Q: What surface does the binder cover? The target is an antiterminator Q family protein from Hafnia, possibly a single domain of it, and the binder is a 67-residue minibinder.

Target: MRDIQKVLDMWGAWVASDSNGVDWPRVAAGFKGITPPPRKSRQQCCDDDGIAIDTAVGRLKNHNYDSYELLILYYVLRVPFRKIGKMKHCSDTHICKRIQAAEGFIDGCLAMAGITLELDC

Starting binder: SIREAIRFIERIIEIVDDIFELFYEIAENMDDPEESDRILDELDRIHDKIMRILNRILSKLEEILNQ

Structure prediction before any mutation:
């Protein structure tokens, strides 16, 4: 059984390690200058896993852009539910539930494609 | 009942939110801004973990209710 939170945490670190800080989608909020945590503080997936996961995230982006933004905020930029909730004028419980749904979408995409990741044990 | 269990978890979420608001207030009023930021970050991490657990329990209860 796949630990989708571990998968997305390692994907987020992988995305952040490739960043010059300007390639992520802009979100409607005043959190200019937010950068991901330093690479050393986060375990990241290998490139093959990163590409596979990012493909599934791209499918979510096309299907539901708002859910895609939440994954970027939480997993790439490490913004906590409370701060995302303030930006979106929603409760942190609402944000948590939306992120869980997005996680399920990614998990479903990987399962449907029959993808086995190196980080899967 | 399952509905009563759901209601109970929802009340726990409210209490957790209230408790963390007090923690945030205390941390925001600390004299050392670096220590304040560190503690606020840790409070956010702990709060997110608790919320994930509570919302997972709600999801399981809702599944049982819909059986």
């Amino acid at each position: 059984m796949r630990d989708i939170q571990k998968v997305l945490d390692m994907w987020g670190a992988w995305v952040a390690s490739d960043s010059n800080g300007v390639d992520w989608p802009r979100v409607a909020a005043g959190f200019k200058g937010i950068t991901p945590p330093p690479r050393k503080s986060r375990q990241q997936c290998c490139d093959d896993d990163g590409i596979a996961i990012d493909t599934a995230v791209g499918r979510l982006k096309n299907h539901n852009y708002d859910s895609y933004e939440l994954l970027i905020l939480y997993y790439v930029l490490r913004v906590p539910f409370r701060k995302i909730g303030k930006m979106k004028h929603c409760s942190d419980t609402h944000i948590c539930k939306r992120i869980q749904a997005a996680e399920g979408f990614i998990d479903g995409c990987l399962a449907m494609a029959g993808i086995t990741l190196e980080l899967d044990c | 009942s399952i509905r009563e269990a759901i209601r109970f978890i929802e009340r726990i979420i409210e209490i957790v939110d209230d408790i963390f608001e007090l923690f945030y207030e205390i941390a925001e009023n600390m004299d050392d801004p670096e220590e304040s930021d560190r503690i606020l970050d840790e409070l956010d991490r702990i709060h997110d973990k608790i919320m994930r657990i509570l919302n997972r329990i709600l999801s399981k209860l809702e599944e049982i209710l819909n059986q």

A: It covers a mostly helical patch. The target's Y74, Y75, P80, F81 and C96 offer nonpolar surface, bordered by the charged R78, R82, D92 and K97. The binder makes most of its contacts through its second helix, with the first lying near the target's R82 and D92. Every structure and binding effect here is inferred by computation, not observed.

Q: Each trial alters the parent, the best design so far. What does D44V/R56H do to the starting binder?

A: It is predicted to be severely damaging, leaving no reliable pose. The binder's D44 rests on the target's P80 and forms a salt bridge with R82, which valine cannot do. That seems the likelier cause, since the binder's R56 only grazes the target's Q5 and Q100, but the two substitutions are not separated.

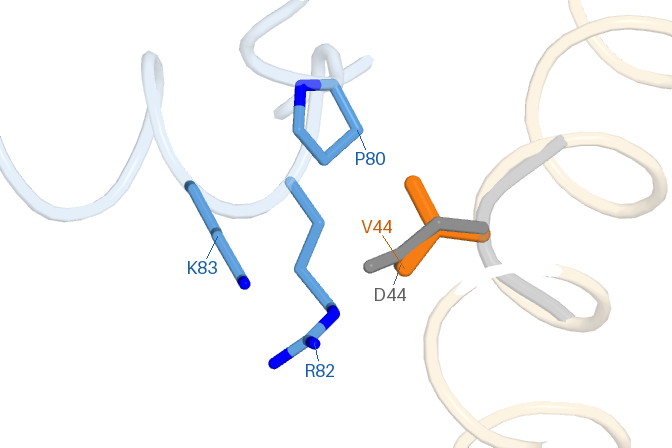
D44V overlaid on the parent's pose near the target's P80, R82 and K83, with the old side chain gray, the new one orange and target residues blue. Here and below, any dashes link polar atoms that lie close in one sampled model; some don't hold up in repeat predictions, and the text doesn't count them.

Q: And Y24Q/H47Y/R52W?

A: Predicted binding is far weaker, and the binder's placement becomes uncertain. In the parent, Y24 lies against the target's R82, H47 hydrogen-bonds to D92, and R52 hydrogen-bonds to Q5, Y74 and Y75. Tryptophan cannot reproduce arginine's spread of hydrogen bonds, though any of the three substitutions could be responsible.

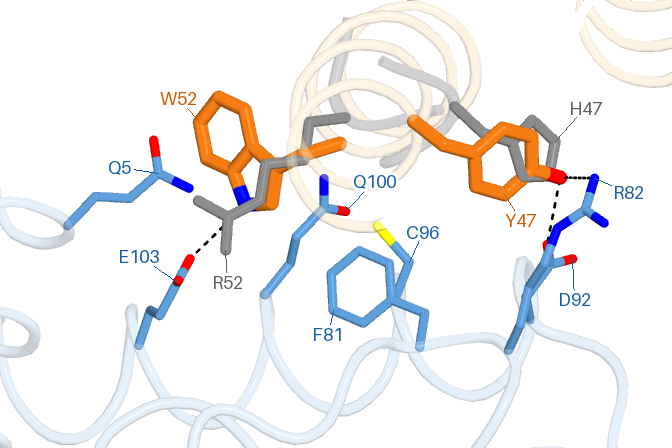
R52W and H47Y with the target's Q5, F81, R82, D92 and E103.

Q: What about V16T/I64L?

A: The pair is predicted to be tolerated, with no real change. Neither position touches the target steadily, before or after, and losing the packing of the binder's R52 on the target's Y74 has no evident cost. The parent stays.

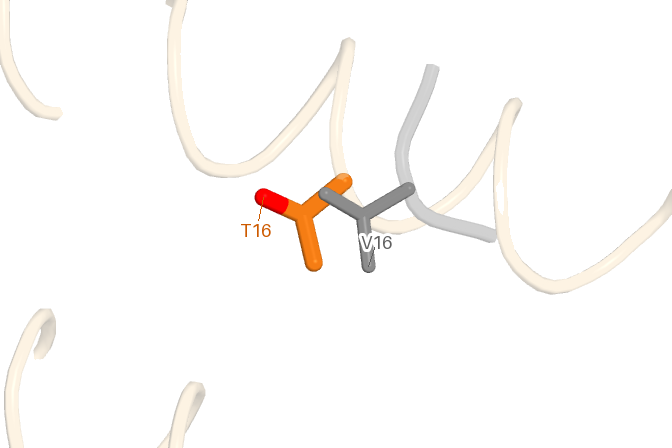
V16T, with no target residue close enough to be drawn.

Q: How does E21S/D37Y/N55L fare?

A: It is expected to enhance affinity and becomes the parent. On the second helix, L55 keeps asparagine's contacts with the target's C96 and K97 and adds T93. Leucine plausibly suits the cysteine, the threonine methyl and the lysine's hydrocarbon stem. Positions 21 and 37 make no steady contact, but removing their two negative charges may also contribute.

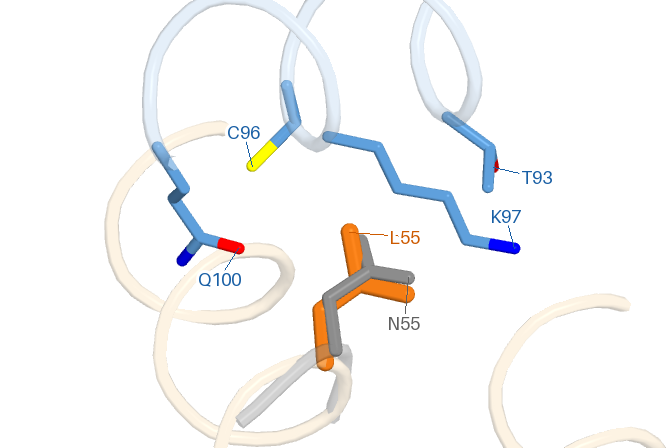
N55L beside the target's T93, C96, K97 and Q100.

Q: What follows from Y24E/D48E/L55Y?

A: The modelled interface deteriorates sharply, and no dependable pose remains. The binder's D48 sits on the target's P80 and F81 and hydrogen-bonds to the F81 backbone, a fit that a longer acid might spoil. Tyrosine may also be too bulky for the site of L55, and position 24 gives up the ring that lay on the target's R82. The blame cannot be divided.

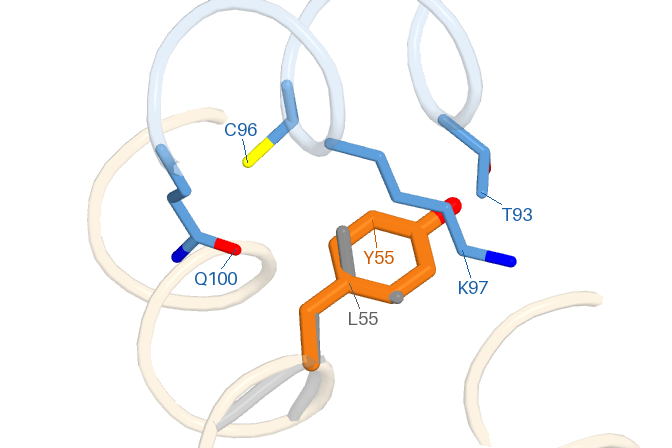
L55Y overlaid on the parent's pose, with the target's T93, C96, K97 and Q100.

Q: And D44K/D48G?

A: This is expected to reduce affinity greatly, again without a trustworthy pose. Lysine would put a positive charge where the binder's D44 pairs with the target's R82, and glycine leaves no side chain to cover P80 and F81.

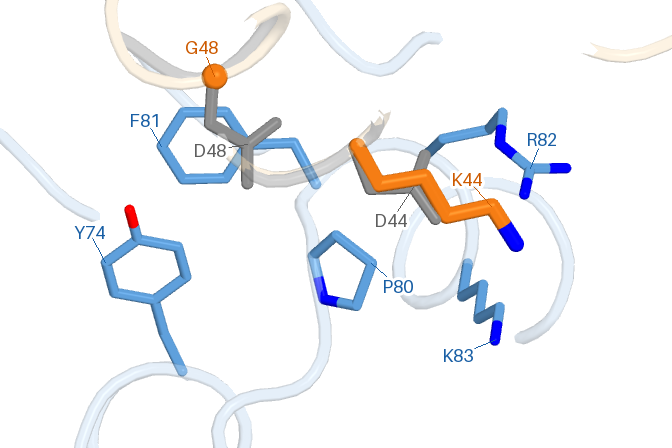
D44K and D48G overlaid on the parent's pose near the target's Y74, P80, F81, R82 and K83.

Q: What happens with R45Y/M51Y?

A: The variant is inferior by the score. Y45 removes a positive charge near the target's R78 but makes no steady contact. Y51 trades methionine's packing on the target's T93 for contact with F81 and D92, including a hydrogen bond to D92. These contacts do not explain the decline, although a rigid ring may fit less easily than flexible methionine.

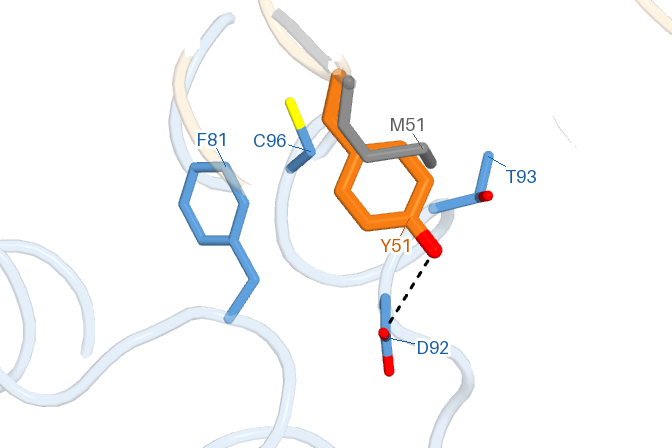
M51Y among the target's F81, D92, T93 and C96.

Q: How about L40I/D48M?

A: Predicted binding is much stronger, and this becomes the parent. M48 gives up aspartate's backbone hydrogen bond and packs against the target's Y74, F81 and C96, while I40 only brushes P80. Replacing a charge with a flexible nonpolar chain in this aromatic patch is the likely gain, though it is not isolated.

Other contacts rearrange too. The binder's D44 exchanges its salt bridge with the target's R82 for one with R78, and hydrogen-bonds to Y74 and the F81 backbone. The binder's Y37 now meets the target's P37 and P38, while its R52 loses contact with Y74.

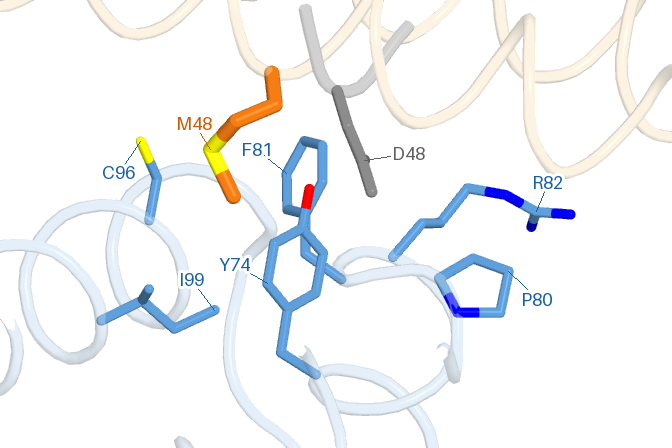
D48M with the target's Y74, P80, F81, R82, C96 and I99.

Q: What does D17N/Y37R/D41E do?

A: Predicted binding is essentially unchanged, so the parent stays. N17 removes a negative charge beside the target's D92 and hydrogen-bonds to T93. However, R37 leaves the target's two prolines, and the binder's acids at 41 and 44 both lose their salt bridges with R78. Gains and losses may cancel.

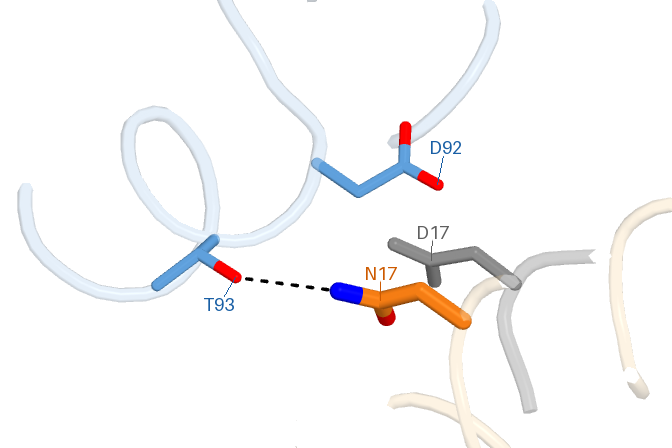
D17N beside the target's D92 and T93.

Q: And Y37D/R45D/M48L?

A: These are predicted to be highly damaging, with no convincing pose. In the parent, R45 forms a salt bridge with the target's D9, which aspartate would repel. Branched leucine may fit the target's Y74, F81 and C96 less well than methionine, and position 37 loses the ring that lay on the prolines. No single cause is established.

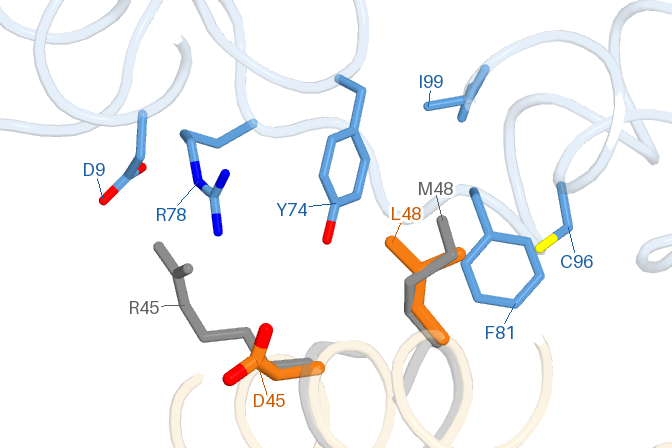
M48L and R45D with the target's D9, Y74, R78, F81, C96 and I99.

Q: What comes of D44E/M51E?

A: The variant is far inferior by the score, and the binder shifts its pose. E44 keeps the salt bridge with the target's R78 but loses the packing and hydrogen bonds around Y74, P80 and F81, suggesting that length matters as well as charge. E51 abandons methionine's light contacts with the target's D92, T93 and C96 and just reaches P80. Repulsion from D92 may contribute.

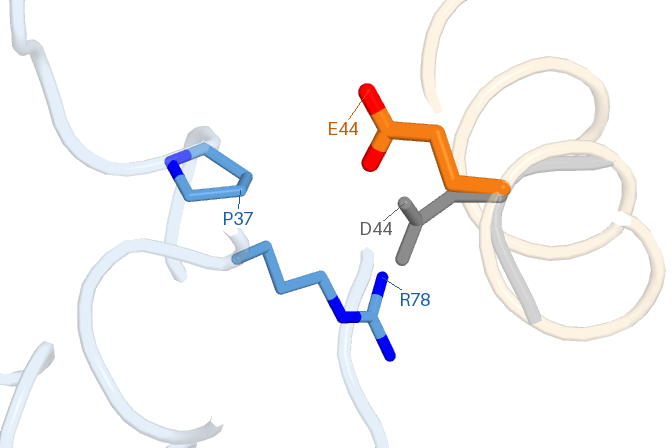
D44E near the target's P37 and R78, with the old binder overlaid on the new pose.

Q: What about H47T/M48I?

A: Predicted binding is much weaker. T47 still touches the target's F81, as histidine does in the parent. I48 keeps the target's Y74 and F81 but no longer reaches C96. A shorter, branched chain probably fills this patch poorly, though the smaller residue at 47 may share the blame.

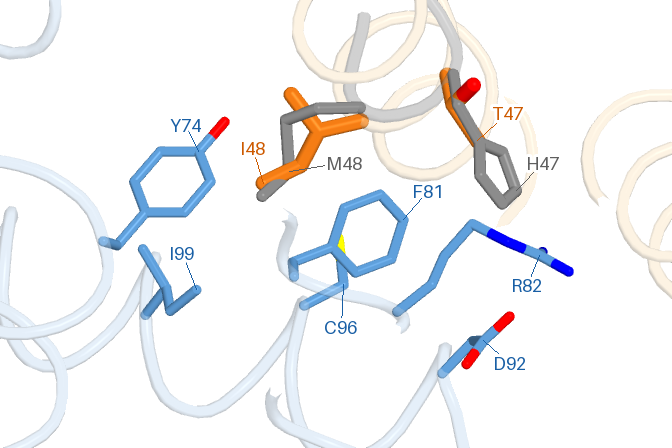
M48I and H47T with the target's Y74, F81, R82, D92, C96 and I99.

Q: How does Y24S/E28D compare?

A: The modelled interface holds about level, and the parent is kept. S24 hardly reaches the target's R82, and D28 loses glutamate's salt bridge with it. The binder's S21 and H47 pick up contacts with that arginine, which may compensate.

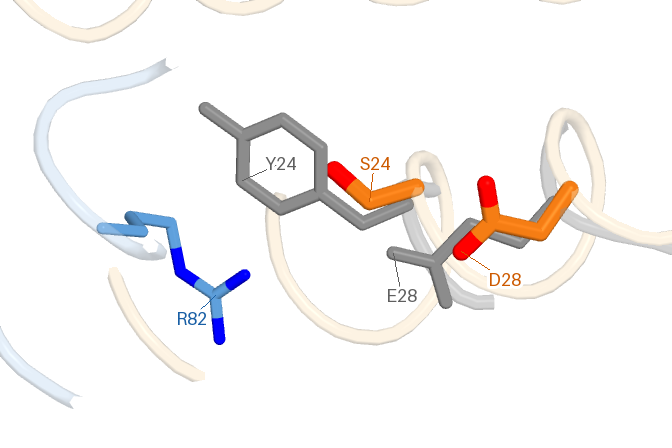
Y24S and E28D near the target's R82.

Q: And I9T/D17N/Y37F?

A: They are predicted to be tolerated without a clear gain, so none is carried forward. The binder's position 9 stays out of contact, and N17 again hydrogen-bonds to the target's T93. F37 loses the packing on the target's P37 and P38, which suggests that this contact is dispensable.

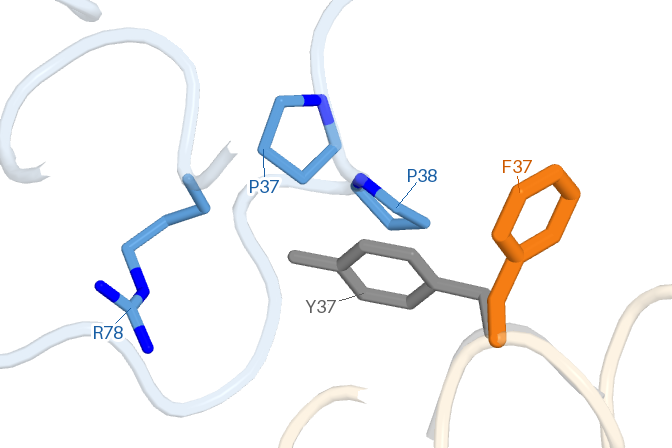
Y37F near the target's P37, P38 and R78.

Q: What is the effect of Y37Q/L55V?

A: It is expected to reduce affinity. Q37 leaves the target's prolines, while V55 touches the same T93, C96 and K97 as leucine. The contacts give no clear explanation. Since other variants lose the proline contact without a net cost, suspicion falls on valine, which is smaller and less suited to a helix.

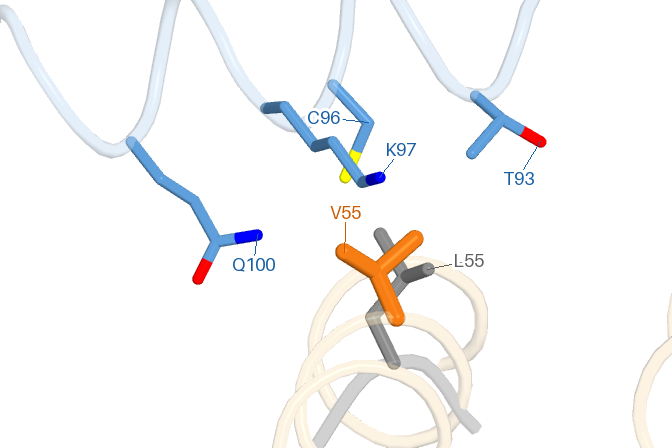
L55V beside the target's T93, C96, K97 and Q100.

Q: What about D17N/Y24E?

A: The modelled interface improves, and this variant becomes the parent. N17 stays against the target's D92 without repelling it and hydrogen-bonds to T93. E24 keeps the packing on the target's R82 and adds a salt bridge. Elsewhere, the binder's M48 reaches the target's I99 and its R52 hydrogen-bonds to Y75, while L55 leaves C96.

D17N brings no net gain in its earlier combinations, so E24 may be the difference, but neither is tried alone. The earlier collapse with Y24E/D48E/L55Y thus more likely reflects the other two substitutions, though that parent differs.

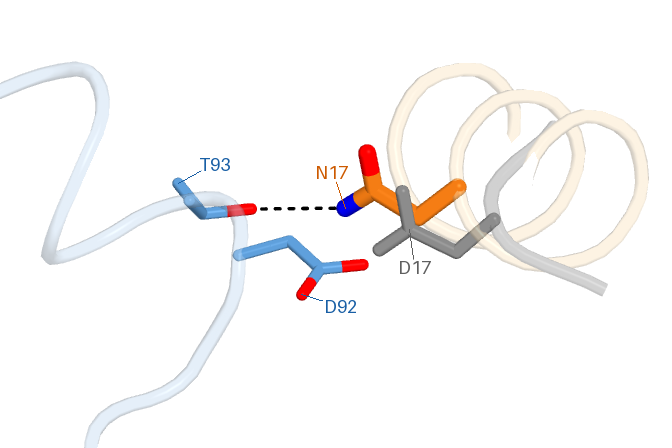
D17N with the target's D92 and T93.

Q: How does I13F/E24F do?

A: Predicted binding is weaker. F13 only skims the target's T93, as isoleucine does. F24 packs on the target's P80 and R82 but cannot form the salt bridge, and the binder's N17 loses its hydrogen bond to T93. The extra packing apparently does not repay these polar losses.

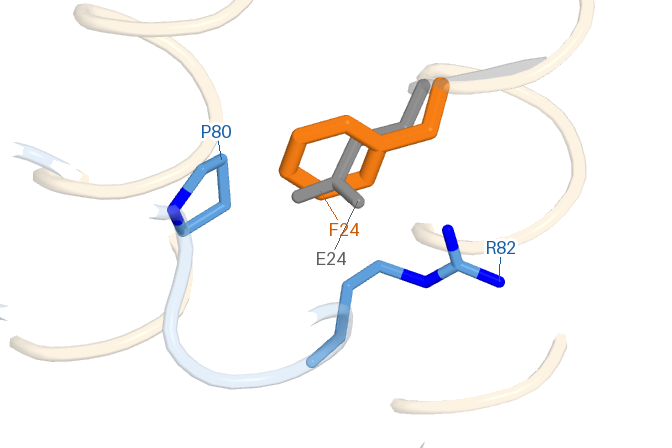
E24F beside the target's P80 and R82.

Q: And N17L/D41E?

A: The pair is predicted to be damaging. L17 still packs on the target's D92 and gains a backbone hydrogen bond with R82, but loses the bond to T93 and sets a nonpolar group beside a charge. E41 keeps the salt bridge with the target's R78 and adds one with R39, yet the binder's D44 loses R78 and its M48 loses I99. Either substitution could be responsible.

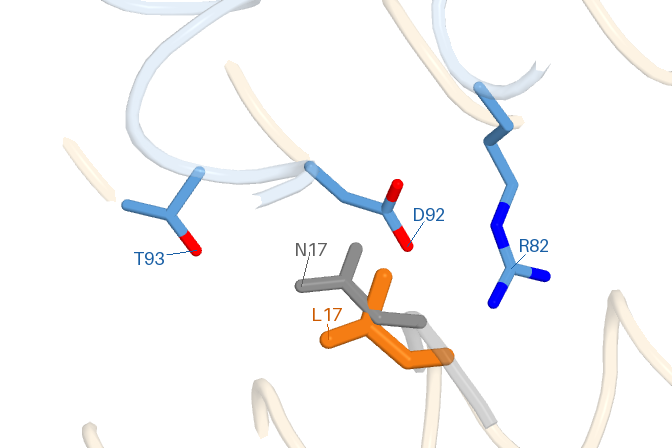
N17L near the target's R82, D92 and T93.

Q: Which design is best overall?

A: The one from the D17N/Y24E trial, which carries D17N/E21S/Y24E/D37Y/L40I/D48M/N55L relative to the start. Its predicted binding is far stronger than the starting binder's, and its interface is modelled with confidence.

Final binder: SIREAIRFIERIIEIVNDIFSLFEEIAENMDDPEESYRIIDELDRIHMKIMRILLRILSKLEEILNQ

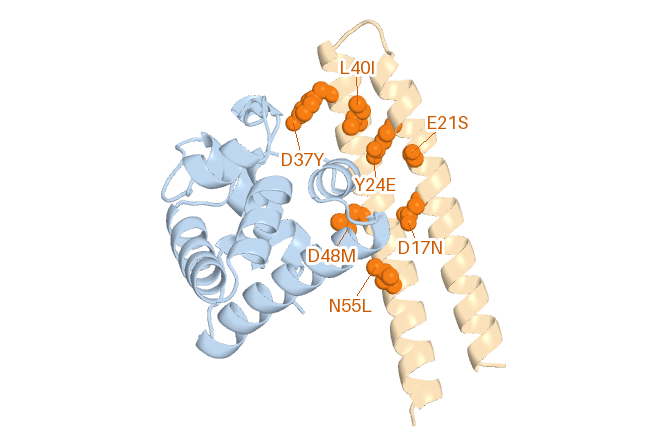
The final complex, with the target pale blue, the binder pale orange and side chains that differ from the start as orange spheres.

Q: What does this target want from a binder?

A: The predictions favor a nonpolar center on the second helix: methionine at 48 against the target's Y74, F81, C96 and I99, methionine at 51 over T93 and C96, and leucine at 55 against K97. Beside it, they favor a short aspartate at 44 that engages the target's Y74, R78 and F81 backbone, and histidine at 47 on F81.

Around the rim they favor matched polar partners: glutamate at 24 for the target's R82, aspartate at 41 for R78, arginine at 45 for D9, arginine at 52 for Y75 and E103, and neutral asparagine at 17 by D92 and T93. The binder's position 37 appears more forgiving.

Because the substitutions come in groups, the warnings are provisional. The predictions argue against replacing D44, putting acidic, branched or tiny residues at 48, placing tyrosine or glutamate at 51, and moving to much bulkier or smaller side chains at 55.